The target is the Transcription regulator TrmB N-terminal domain-containing protein from Thermoplasmata archaeon, and the binder is a nanobody.

Target sequence: MEEELCRDIIKKMLNLKDLDVVVYKNLLRLRRKVKVNDLSHIVGRDRSTVQRSLNRLVKAGLCRKEKRIMRNGGYYYIYSVKEAEEIRDIIEKCLEEWYTKIKTKLLEGEEFLS

Starting nanobody, the first current lead: EVQLVESGGGLVQAGGSLRLSCAASGSIASVYAMGWYRQAPGKQRVVVASIFRSGNTVYSNSVKGRFTISRDNAKNTVYLQMNSLKPEDTAVYYCWLDPEPFRSYWGQGTQVTVSS

The predicted pose of the binder on its target:
Amino acid sequence: MEEELCRDIIKKMLNLKDLDVVVYKNLLRLRRKVKVNDLSHIVGRDRSTVQRSLNRLVKAGLCRKEKRIMRNGGYYYIYSVKEAEEIRDIIEKCLEEWYTKIKTKLLEGEEFLS
Amino acid sequence: EVQLVESGGGLVQAGGSLRLSCAASGSIASVYAMGWYRQAPGKQRVVVASIFRSGNTVYSNSVKGRFTISRDNAKNTVYLQMNSLKPEDTAVYYCWLDPEPFRSYWGQGTQVTVSS
Repeated sequence: MEEELCRDIIKKMLNLKDLDVVVYKNLLRLRRKVKVNDLSHIVGRDRSTVQRSLNRLVKAGLCRKEKRIMRNGGYYYIYSVKEAEEIRDIIEKCLEEWYTKIKTKLLEGEEFLS
Repeated sequence: EVQLVESGGGLVQAGGSLRLSCAASGSIASVYAMGWYRQAPGKQRVVVASIFRSGNTVYSNSVKGRFTISRDNAKNTVYLQMNSLKPEDTAVYYCWLDPEPFRSYWGQGTQVTVSS
């Protein structure tokens, strides 16, 4: 289960679009929680396009999404990046699990080829 | 070149415990990964446990919760604590050490036999 979730996170990171990198880099530079409208202005793309990018980044585990309730009864979301160290730890653990699987497969392959 | 010497194998009854040791001829402080694999008669070789430079560990599902891998950098030694042993744990256990990814040194193995 944890290994399957780990593979899903890595797969989603690898399938990010060029815009997602731009959005992510701007969030890193800002070092604060922002609304989609603020980020849309900074990136120079329309709100819906930036929203889709943020959704991909959240699903890939790179960004957090937090709900805020307005006094008028509505709500909005704010977005931020996870700490670089936290992301590094997640990826490292995933790669270490893959390493162990690959090593087992290489041992099997040596036995098969001999 | 790194030489690895395993010890601590033997005969034990089901439910018992053993501690395997693997002494390396050189420093293990900076190696990428170390661990144990085992091979039972007529079975494929499988990685049992890995410990990484990061300190993270990975276990095969068959030993999770029963086996613990650890290391002592001062003694250049890797350990495998094996608890709640079962007959299916019977195998030759080999230490491995990868100073760099997938560049392996292997021990000569130590027999572990778990009787019912």

Every structure and every effect on binding described here was computed from modelled interfaces, not measured by experiment.

## Trial 1: S54->K and W96->E

The first mutant carried S54->K in CDR2 and W96->E in CDR3. It ranked worse than the current lead, which stayed in place. In the lead, S54 hydrogen-bonded to the target's E96, and W96 packed on the target's K103. The mutant's modelled pose was too uncertain to supply new contacts. Both new charges had an opposite charge nearby on the target, so charge matching alone was evidently not enough; the lost aromatic surface of W96 may have mattered.

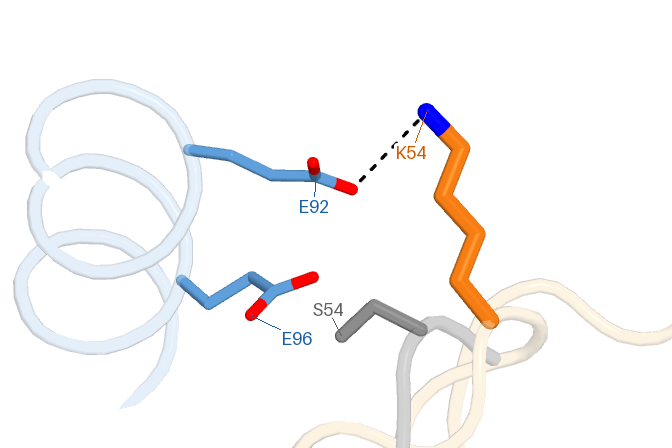
The S54->K substitution, with the old side chain in gray, the new one in orange, and target residues E92 and E96 in blue. Throughout, dashed lines are the polar contacts of just the one model drawn; the description keeps to bonds found in a majority of the models.

## Trial 2: Y32->N and D98->P

Next came Y32->N in CDR1 and D98->P in CDR3, and the pair brought a large predicted loss. The lead was kept. Y32 had packed on the target's Y99, while D98 had hydrogen-bonded to Y99 and formed a salt bridge with the target's K103. No dependable placement emerged for either new residue. Proline has no charge with which to answer K103, a likely part of the problem, though the two substitutions were not separated.

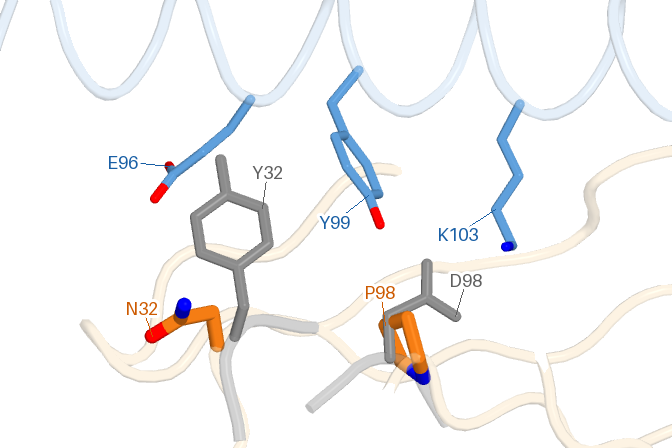
The Y32->N and D98->P substitutions laid onto the earlier pose, with target residues E96, Y99 and K103.

## Trial 3: N56->Q and S104->K

This mutant combined N56->Q in CDR2 with S104->K in CDR3. Computed binding went down sharply, and the lead did not change. N56 had packed on the target's K93 and E96 and hydrogen-bonded to E96; S104 had hydrogen-bonded to K103. The new pose could not be trusted. Glutamine keeps the amide of asparagine on a longer side chain, whereas K104 would place a positive charge near K103, so repulsion there is a plausible contributor.

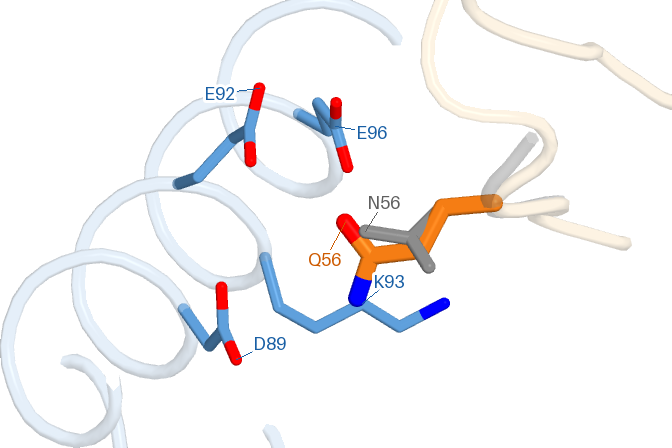
The N56->Q substitution laid onto the earlier pose, with target residues D89, E92, K93 and E96.

## Trial 4: S50->G, T57->S and D98->N

Three substitutions were made together: S50->G and T57->S in CDR2, and D98->N in CDR3. The mutant ranked far worse and was set aside. S50 had hydrogen-bonded to the target's T100, T57 had no steady target contact, and D98 had bridged to K103 and hydrogen-bonded to Y99. The model offered no reliable replacement contacts. N98 is close in size to D98 but uncharged, so the missing salt bridge may be part of the cost.

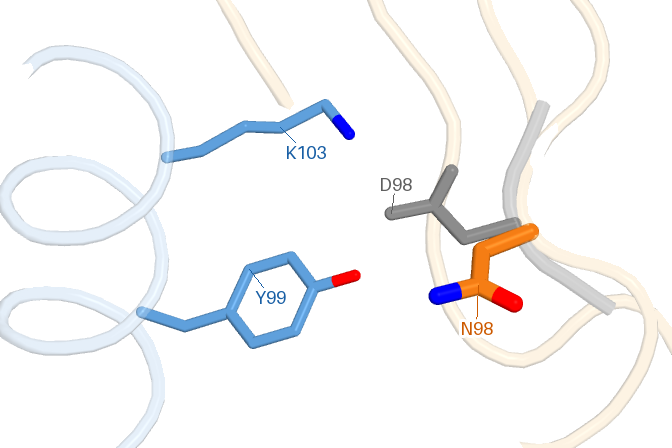
The D98->N substitution laid onto the earlier pose, with target residues Y99 and K103.

## Trial 5: F52->W, T57->L and S104->D

Here F52->W and T57->L changed CDR2, while S104->D changed CDR3. The trio was expected to reduce affinity greatly, leaving the lead as it was. F52 had packed on the target's E96 and Y99, and S104 had hydrogen-bonded to K103; T57 had made no steady contact. Aromatic character was kept at 52, and D104 had a charge suited to K103, yet no convincing pose resulted. The contacts do not explain why.

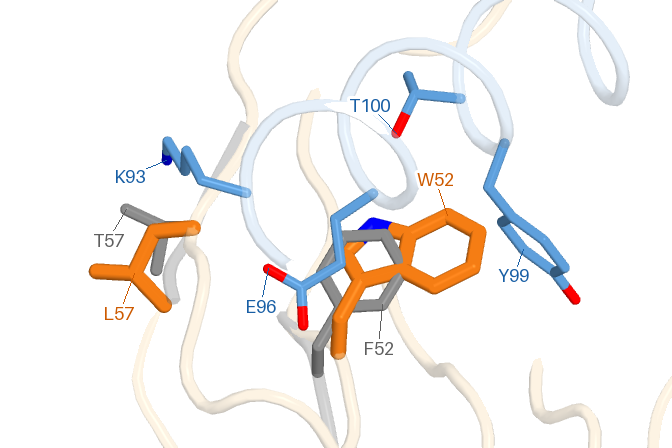
The F52->W and T57->L substitutions laid onto the earlier pose, with target residues K93, E96, Y99 and T100.

## Trial 6: Y32->K and D98->Y

Y32->K in CDR1 was paired with D98->Y in CDR3. Again the predicted loss was large, and the lead held. The contacts at stake were Y32 packing on Y99, and D98 bonding to Y99 and bridging to K103. The mutant's own contacts could not be read with confidence. Y98 could offer aromatic surface to Y99 but no negative charge to K103, which may explain some of the loss.

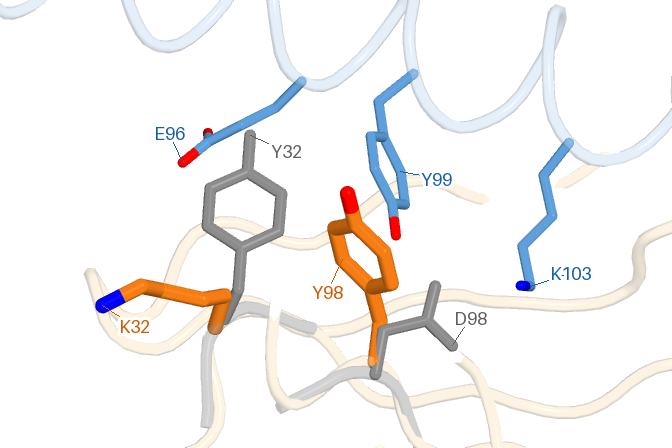
The Y32->K and D98->Y substitutions laid onto the earlier pose, with target residues E96, Y99 and K103.

## Trial 7: N56->W, D98->G and F102->I

This mutant joined N56->W in CDR2 to D98->G and F102->I in CDR3. It ranked far below the lead, which remained. N56 had served E96 and K93, and D98 had served Y99 and K103. F102 had packed on the target's Y99, I102 and L106, with its backbone hydrogen-bonded to Y99. None of the replacements settled into a credible position. I102 is nonpolar but smaller than phenylalanine and not aromatic, so it probably fills that site less well.

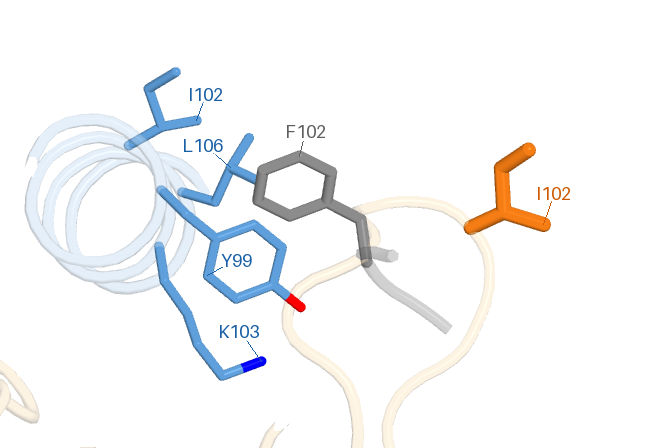
The F102->I substitution laid onto the earlier pose, with target residues Y99, I102, K103 and L106.

## Trial 8: Y32->V and F52->S

Y32->V in CDR1 and F52->S in CDR2 were introduced together. The result was a predicted gain, and the mutant became the current lead. The binder shifted on the target: V32 packed on K25, E96 and Y99, and S52 packed on E97 and T100 instead of E96 and Y99. Elsewhere, S50 hydrogen-bonded to T104, R53 packed on E96 and V47 gained L107, while Y37, Q39 and Q44 lost contacts with L107, E111 and E108. The gain may come from the new pose as a whole, and neither substitution can claim it alone.

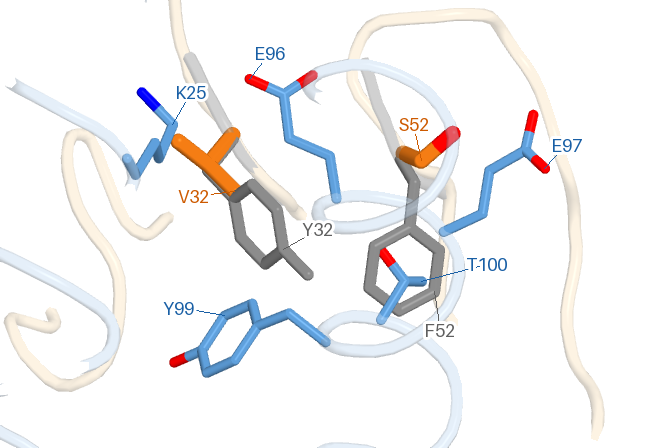
The Y32->V and F52->S substitutions with the old binder laid onto the new pose, beside target residues K25, E96, E97, Y99 and T100.

## Trial 9: A29->S and S52->F

Starting from the shifted lead, A29->S in CDR1 was combined with S52->F in CDR2. Computed binding went down, so V32 and S52 were retained. Position 29 had no steady target contact before or after. F52 packed on E96 and Y99 again, and Y37 gained packing on K103 and hydrogen bonds to T104. In the shifted pose, however, V32 lost K25 and E96, and V47 lost T104. Those losses may have outweighed the gains.

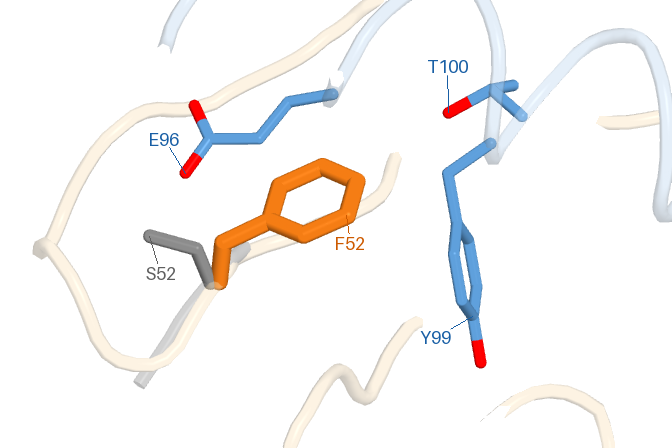
The S52->F substitution with the old binder laid onto the new pose, beside target residues E96, Y99 and T100.

## Trial 10: D98->Q and S104->V

Both substitutions fell in CDR3: D98->Q and S104->V. The mutant ranked far worse, and the lead was unchanged. D98 had hydrogen-bonded to and packed on Y99 while bridging to K103, to which S104 also hydrogen-bonded. No firm pose replaced this arrangement. Q98 is polar but neutral and V104 is nonpolar, so K103 probably lost favorable partners.

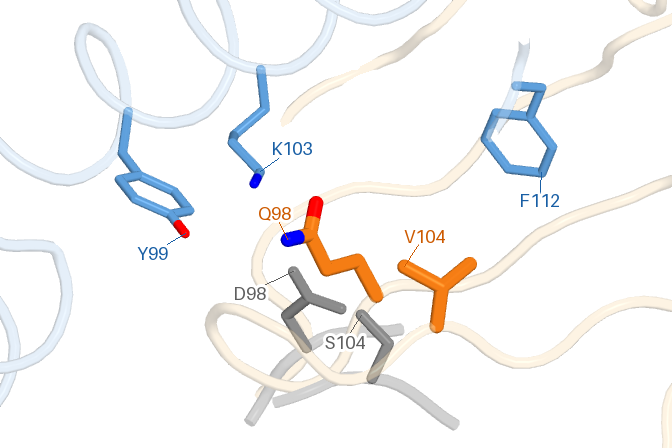
The D98->Q and S104->V substitutions, with target residues Y99, K103 and F112.

## Trial 11: S52->F and R53->S

Neighboring CDR2 residues changed in this mutant, S52->F and R53->S. A large predicted loss followed, and the lead stayed. S52 had packed on E97 and T100. R53 had formed salt bridges with the target's E92 and E96, but also sat near the like charge of R29. Its removal therefore had something for it and something against it, and without a dependable pose the contacts do not settle the matter.

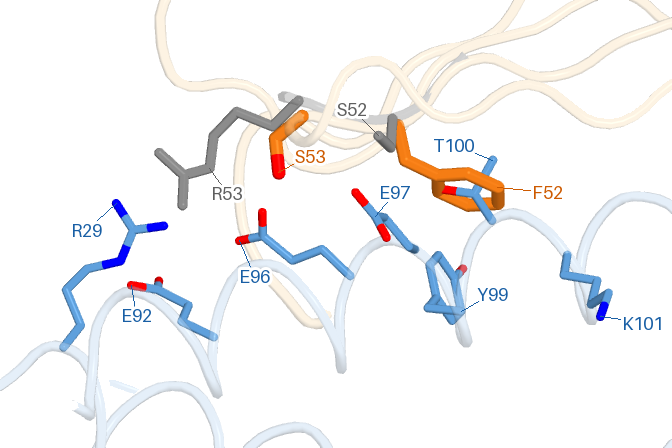
The S52->F and R53->S substitutions laid onto the earlier pose, with target residues R29, E92, E96, E97, Y99, T100 and K101.

## Trial 12: V32->Y and R53->S

R53->S returned, now beside V32->Y in CDR1. This pair was expected to enhance affinity and became the current lead, still with S52. Y32 packed on K25, R29, E96 and Y99, adding R29 to the contacts of V32. S53 gave up the salt bridges of R53 but hydrogen-bonded to both R29 and E96. S52 and S54 also hydrogen-bonded to E96, while S50 lost its bond to T104 and S52 its packing on E97 and T100. A small, uncharged polar residue may suit position 53 because it can serve both charges, though the credit is shared with Y32.

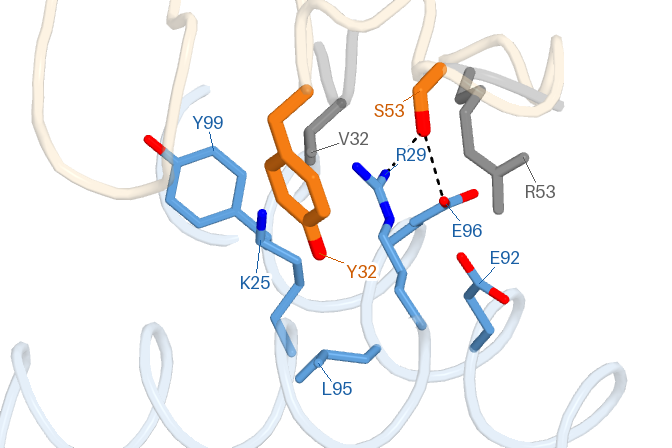
The V32->Y and R53->S substitutions, with target residues K25, R29, E92, L95, E96 and Y99.

## Trial 13: P101->L and R103->N

Attention moved to CDR3, with P101->L and R103->N. The mutant ranked far worse than the lead, which was kept. P101 had packed on the target's V21, V22 and Y99; L101 kept all three and added K25. Position 103 had no steady contact in either design. The pose shifted and A33 lost its packing on Y99, but these contacts hardly account for so large a drop.

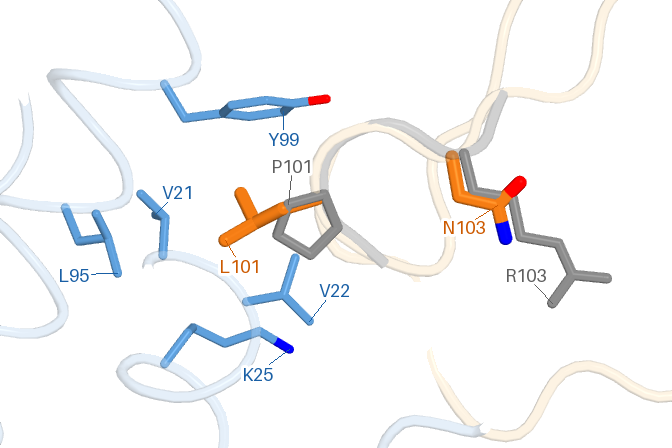
The P101->L and R103->N substitutions, with target residues V21, V22, K25, L95 and Y99.

## Trial 14: S52->G and S53->R

In CDR2, S52->G was joined by S53->R. Predicted affinity fell heavily, and both serines remained in the lead. S52 had hydrogen-bonded to and packed on E96; G52 kept only a marginal contact with T100. R53 formed a salt bridge with E96 but gave up the hydrogen bond S53 had made to R29. The backbone of S54 gained a hydrogen bond to E96. Glycine has no side chain with which to hold E96, a likely share of the loss.

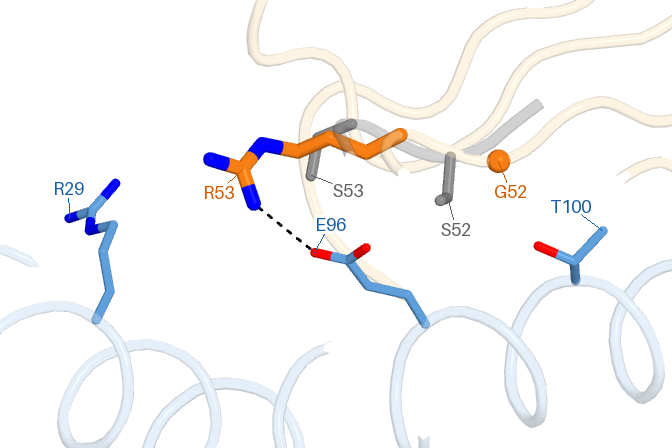
The S52->G and S53->R substitutions, with target residues R29, E96 and T100.

## Trial 15: S52->T, S53->I and D98->W

S52->T and S53->I in CDR2 were tested alongside D98->W in CDR3. The trio ranked far worse, and the lead survived. S52 had engaged E96, S53 had bonded to R29 and E96, and D98 had joined Y99 and K103. The modelled pose was too doubtful to show what took their place. I53 is nonpolar and W98 uncharged, a poor match for the charged residues these positions had met.

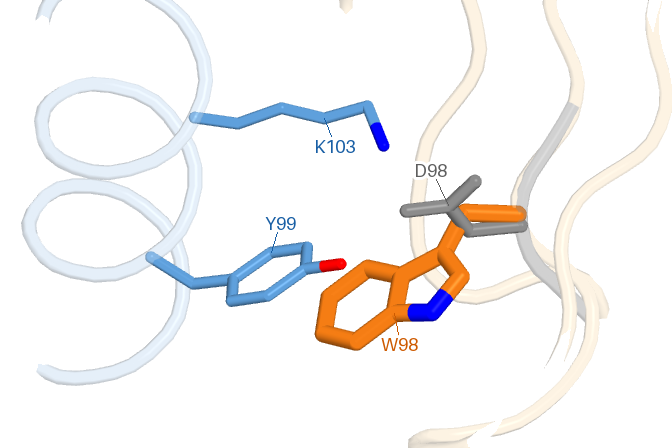
The D98->W substitution laid onto the earlier pose, with target residues Y99 and K103.

## Trial 16: S52->F, P101->L and R103->N

P101->L and R103->N reappeared, this time with S52->F. The combination gave a predicted gain and became the current lead. F52 packed on E96 and Y99, and L101 on V21, V22, K25 and Y99; N103 still had no steady contact. N56 gained packing on E96 and F102 on V22, while Y32 lost E96 and A33 lost Y99. This mutant differs from that of trial 13 only at position 52, so with L101 and N103 present, F52 is predicted to be much better than S52, perhaps because its aromatic ring covers more of the surface.

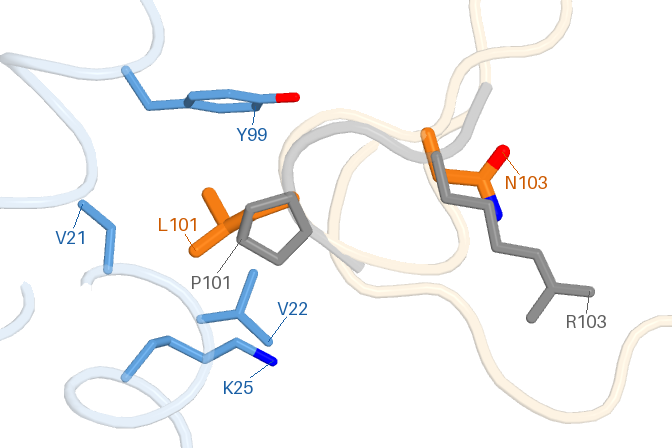
The P101->L and R103->N substitutions, with target residues V21, V22, K25 and Y99.

## Trial 17: S53->K and D98->N

S53->K in CDR2 was paired with D98->N in CDR3. Computed binding dropped steeply, and the lead was not replaced. S53 had hydrogen-bonded to R29, and D98 had bonded to and packed on Y99 while bridging to K103. No trustworthy pose was found. K53 would bring a positive charge towards R29, so repulsion is a reasonable suspicion.

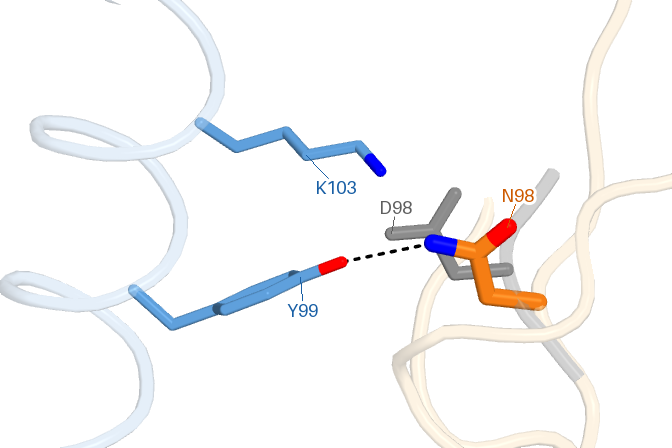
The D98->N substitution, with target residues Y99 and K103.

## Trial 18: F52->E and F102->I

Two phenylalanines were replaced, through F52->E in CDR2 and F102->I in CDR3. The mutant was expected to have far lower affinity, and the lead kept both rings. F52 had packed on E96 and Y99. F102 had packed on D18, V21, V22, Y99 and L106, with a backbone hydrogen bond to Y99. The replacements found no clear pose. E52 would put a negative charge near E96, which probably disfavors it.

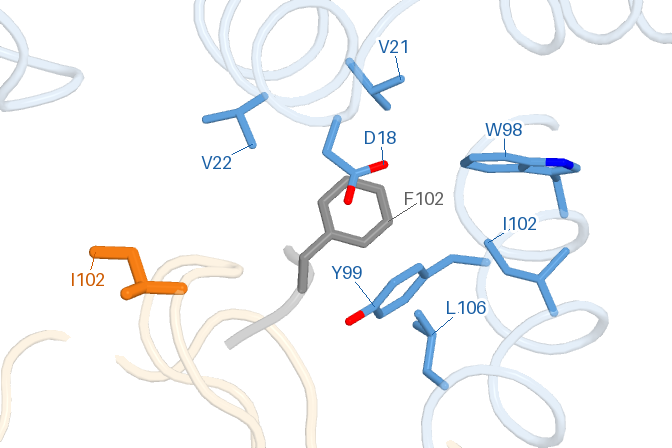
The F102->I substitution laid onto the earlier pose, with target residues D18, V21, V22, W98, Y99, I102 and L106.

## Trial 19: S53->D and D98->Y

The last mutant combined S53->D in CDR2 with D98->Y in CDR3. It too ranked far worse, and the lead stood. S53 had bonded to R29, and D98 had held Y99 and K103. D53 could in principle attract R29, yet the model reached no confident arrangement. Y98 has no charge to pair with K103, a likely weakness.

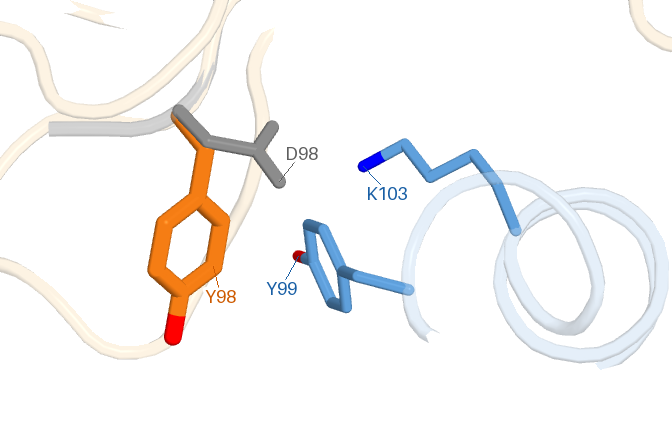
The D98->Y substitution laid onto the earlier pose, with target residues Y99 and K103.

## The overall best

The best design was the mutant from trial 16, which ranked far better than the starting nanobody. Positions 32 and 52 had returned to Y and F, so it differs from the start only by R53->S, P101->L and R103->N.

Final nanobody: EVQLVESGGGLVQAGGSLRLSCAASGSIASVYAMGWYRQAPGKQRVVVASIFSSGNTVYSNSVKGRFTISRDNAKNTVYLQMNSLKPEDTAVYYCWLDPELFNSYWGQGTQVTVSS

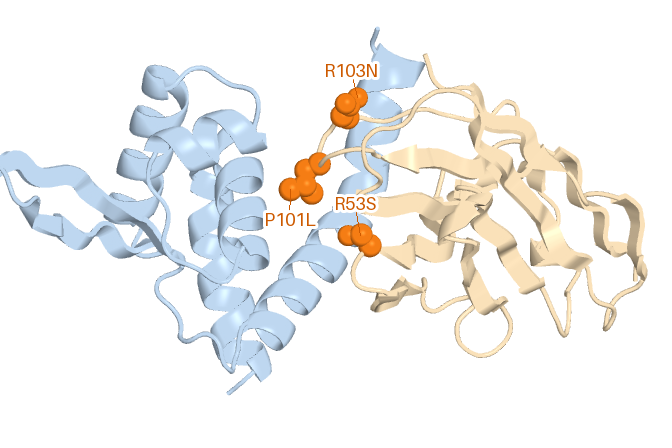
The whole final complex, with the target in pale blue, the binder in pale orange, and the side chains that differ from the start as orange spheres.

## What this target wants from a binder

The predictions favor a binder that meets two kinds of surface: a helix bearing E96, Y99 and K103, and a nonpolar patch formed by V21, V22 and L106.

Position 98 calls for an acid. D98 pairs with K103 and contacts Y99, and N, Q, G, P, Y and W all came in losing mutants, though never alone. Position 102 favors phenylalanine over the smaller isoleucine, again only in combinations. L101 adds nonpolar contact with V21 and V22, but it ranked well only alongside F52. That ring is best supported in the final setting; S52 served in earlier leads, so the preference depends on its surroundings.

Around E96 and R29, small polar side chains are favored. S54 and N56 hydrogen-bond to E96, and S53 to R29. At position 53, K, R, D and I all appeared in losing mutants. S104 suits K103, and K, D and V there fared badly in company. W96 packs on K103, and its one replacement, E, came in a losing pair.

What to avoid, then, is removing the charge at 98, placing positive charge beside R29 or K103 or negative charge beside E96, and trusting a single matched charge to rescue a poor fit. Since most substitutions were tested together, these remain predicted preferences, not proven rules.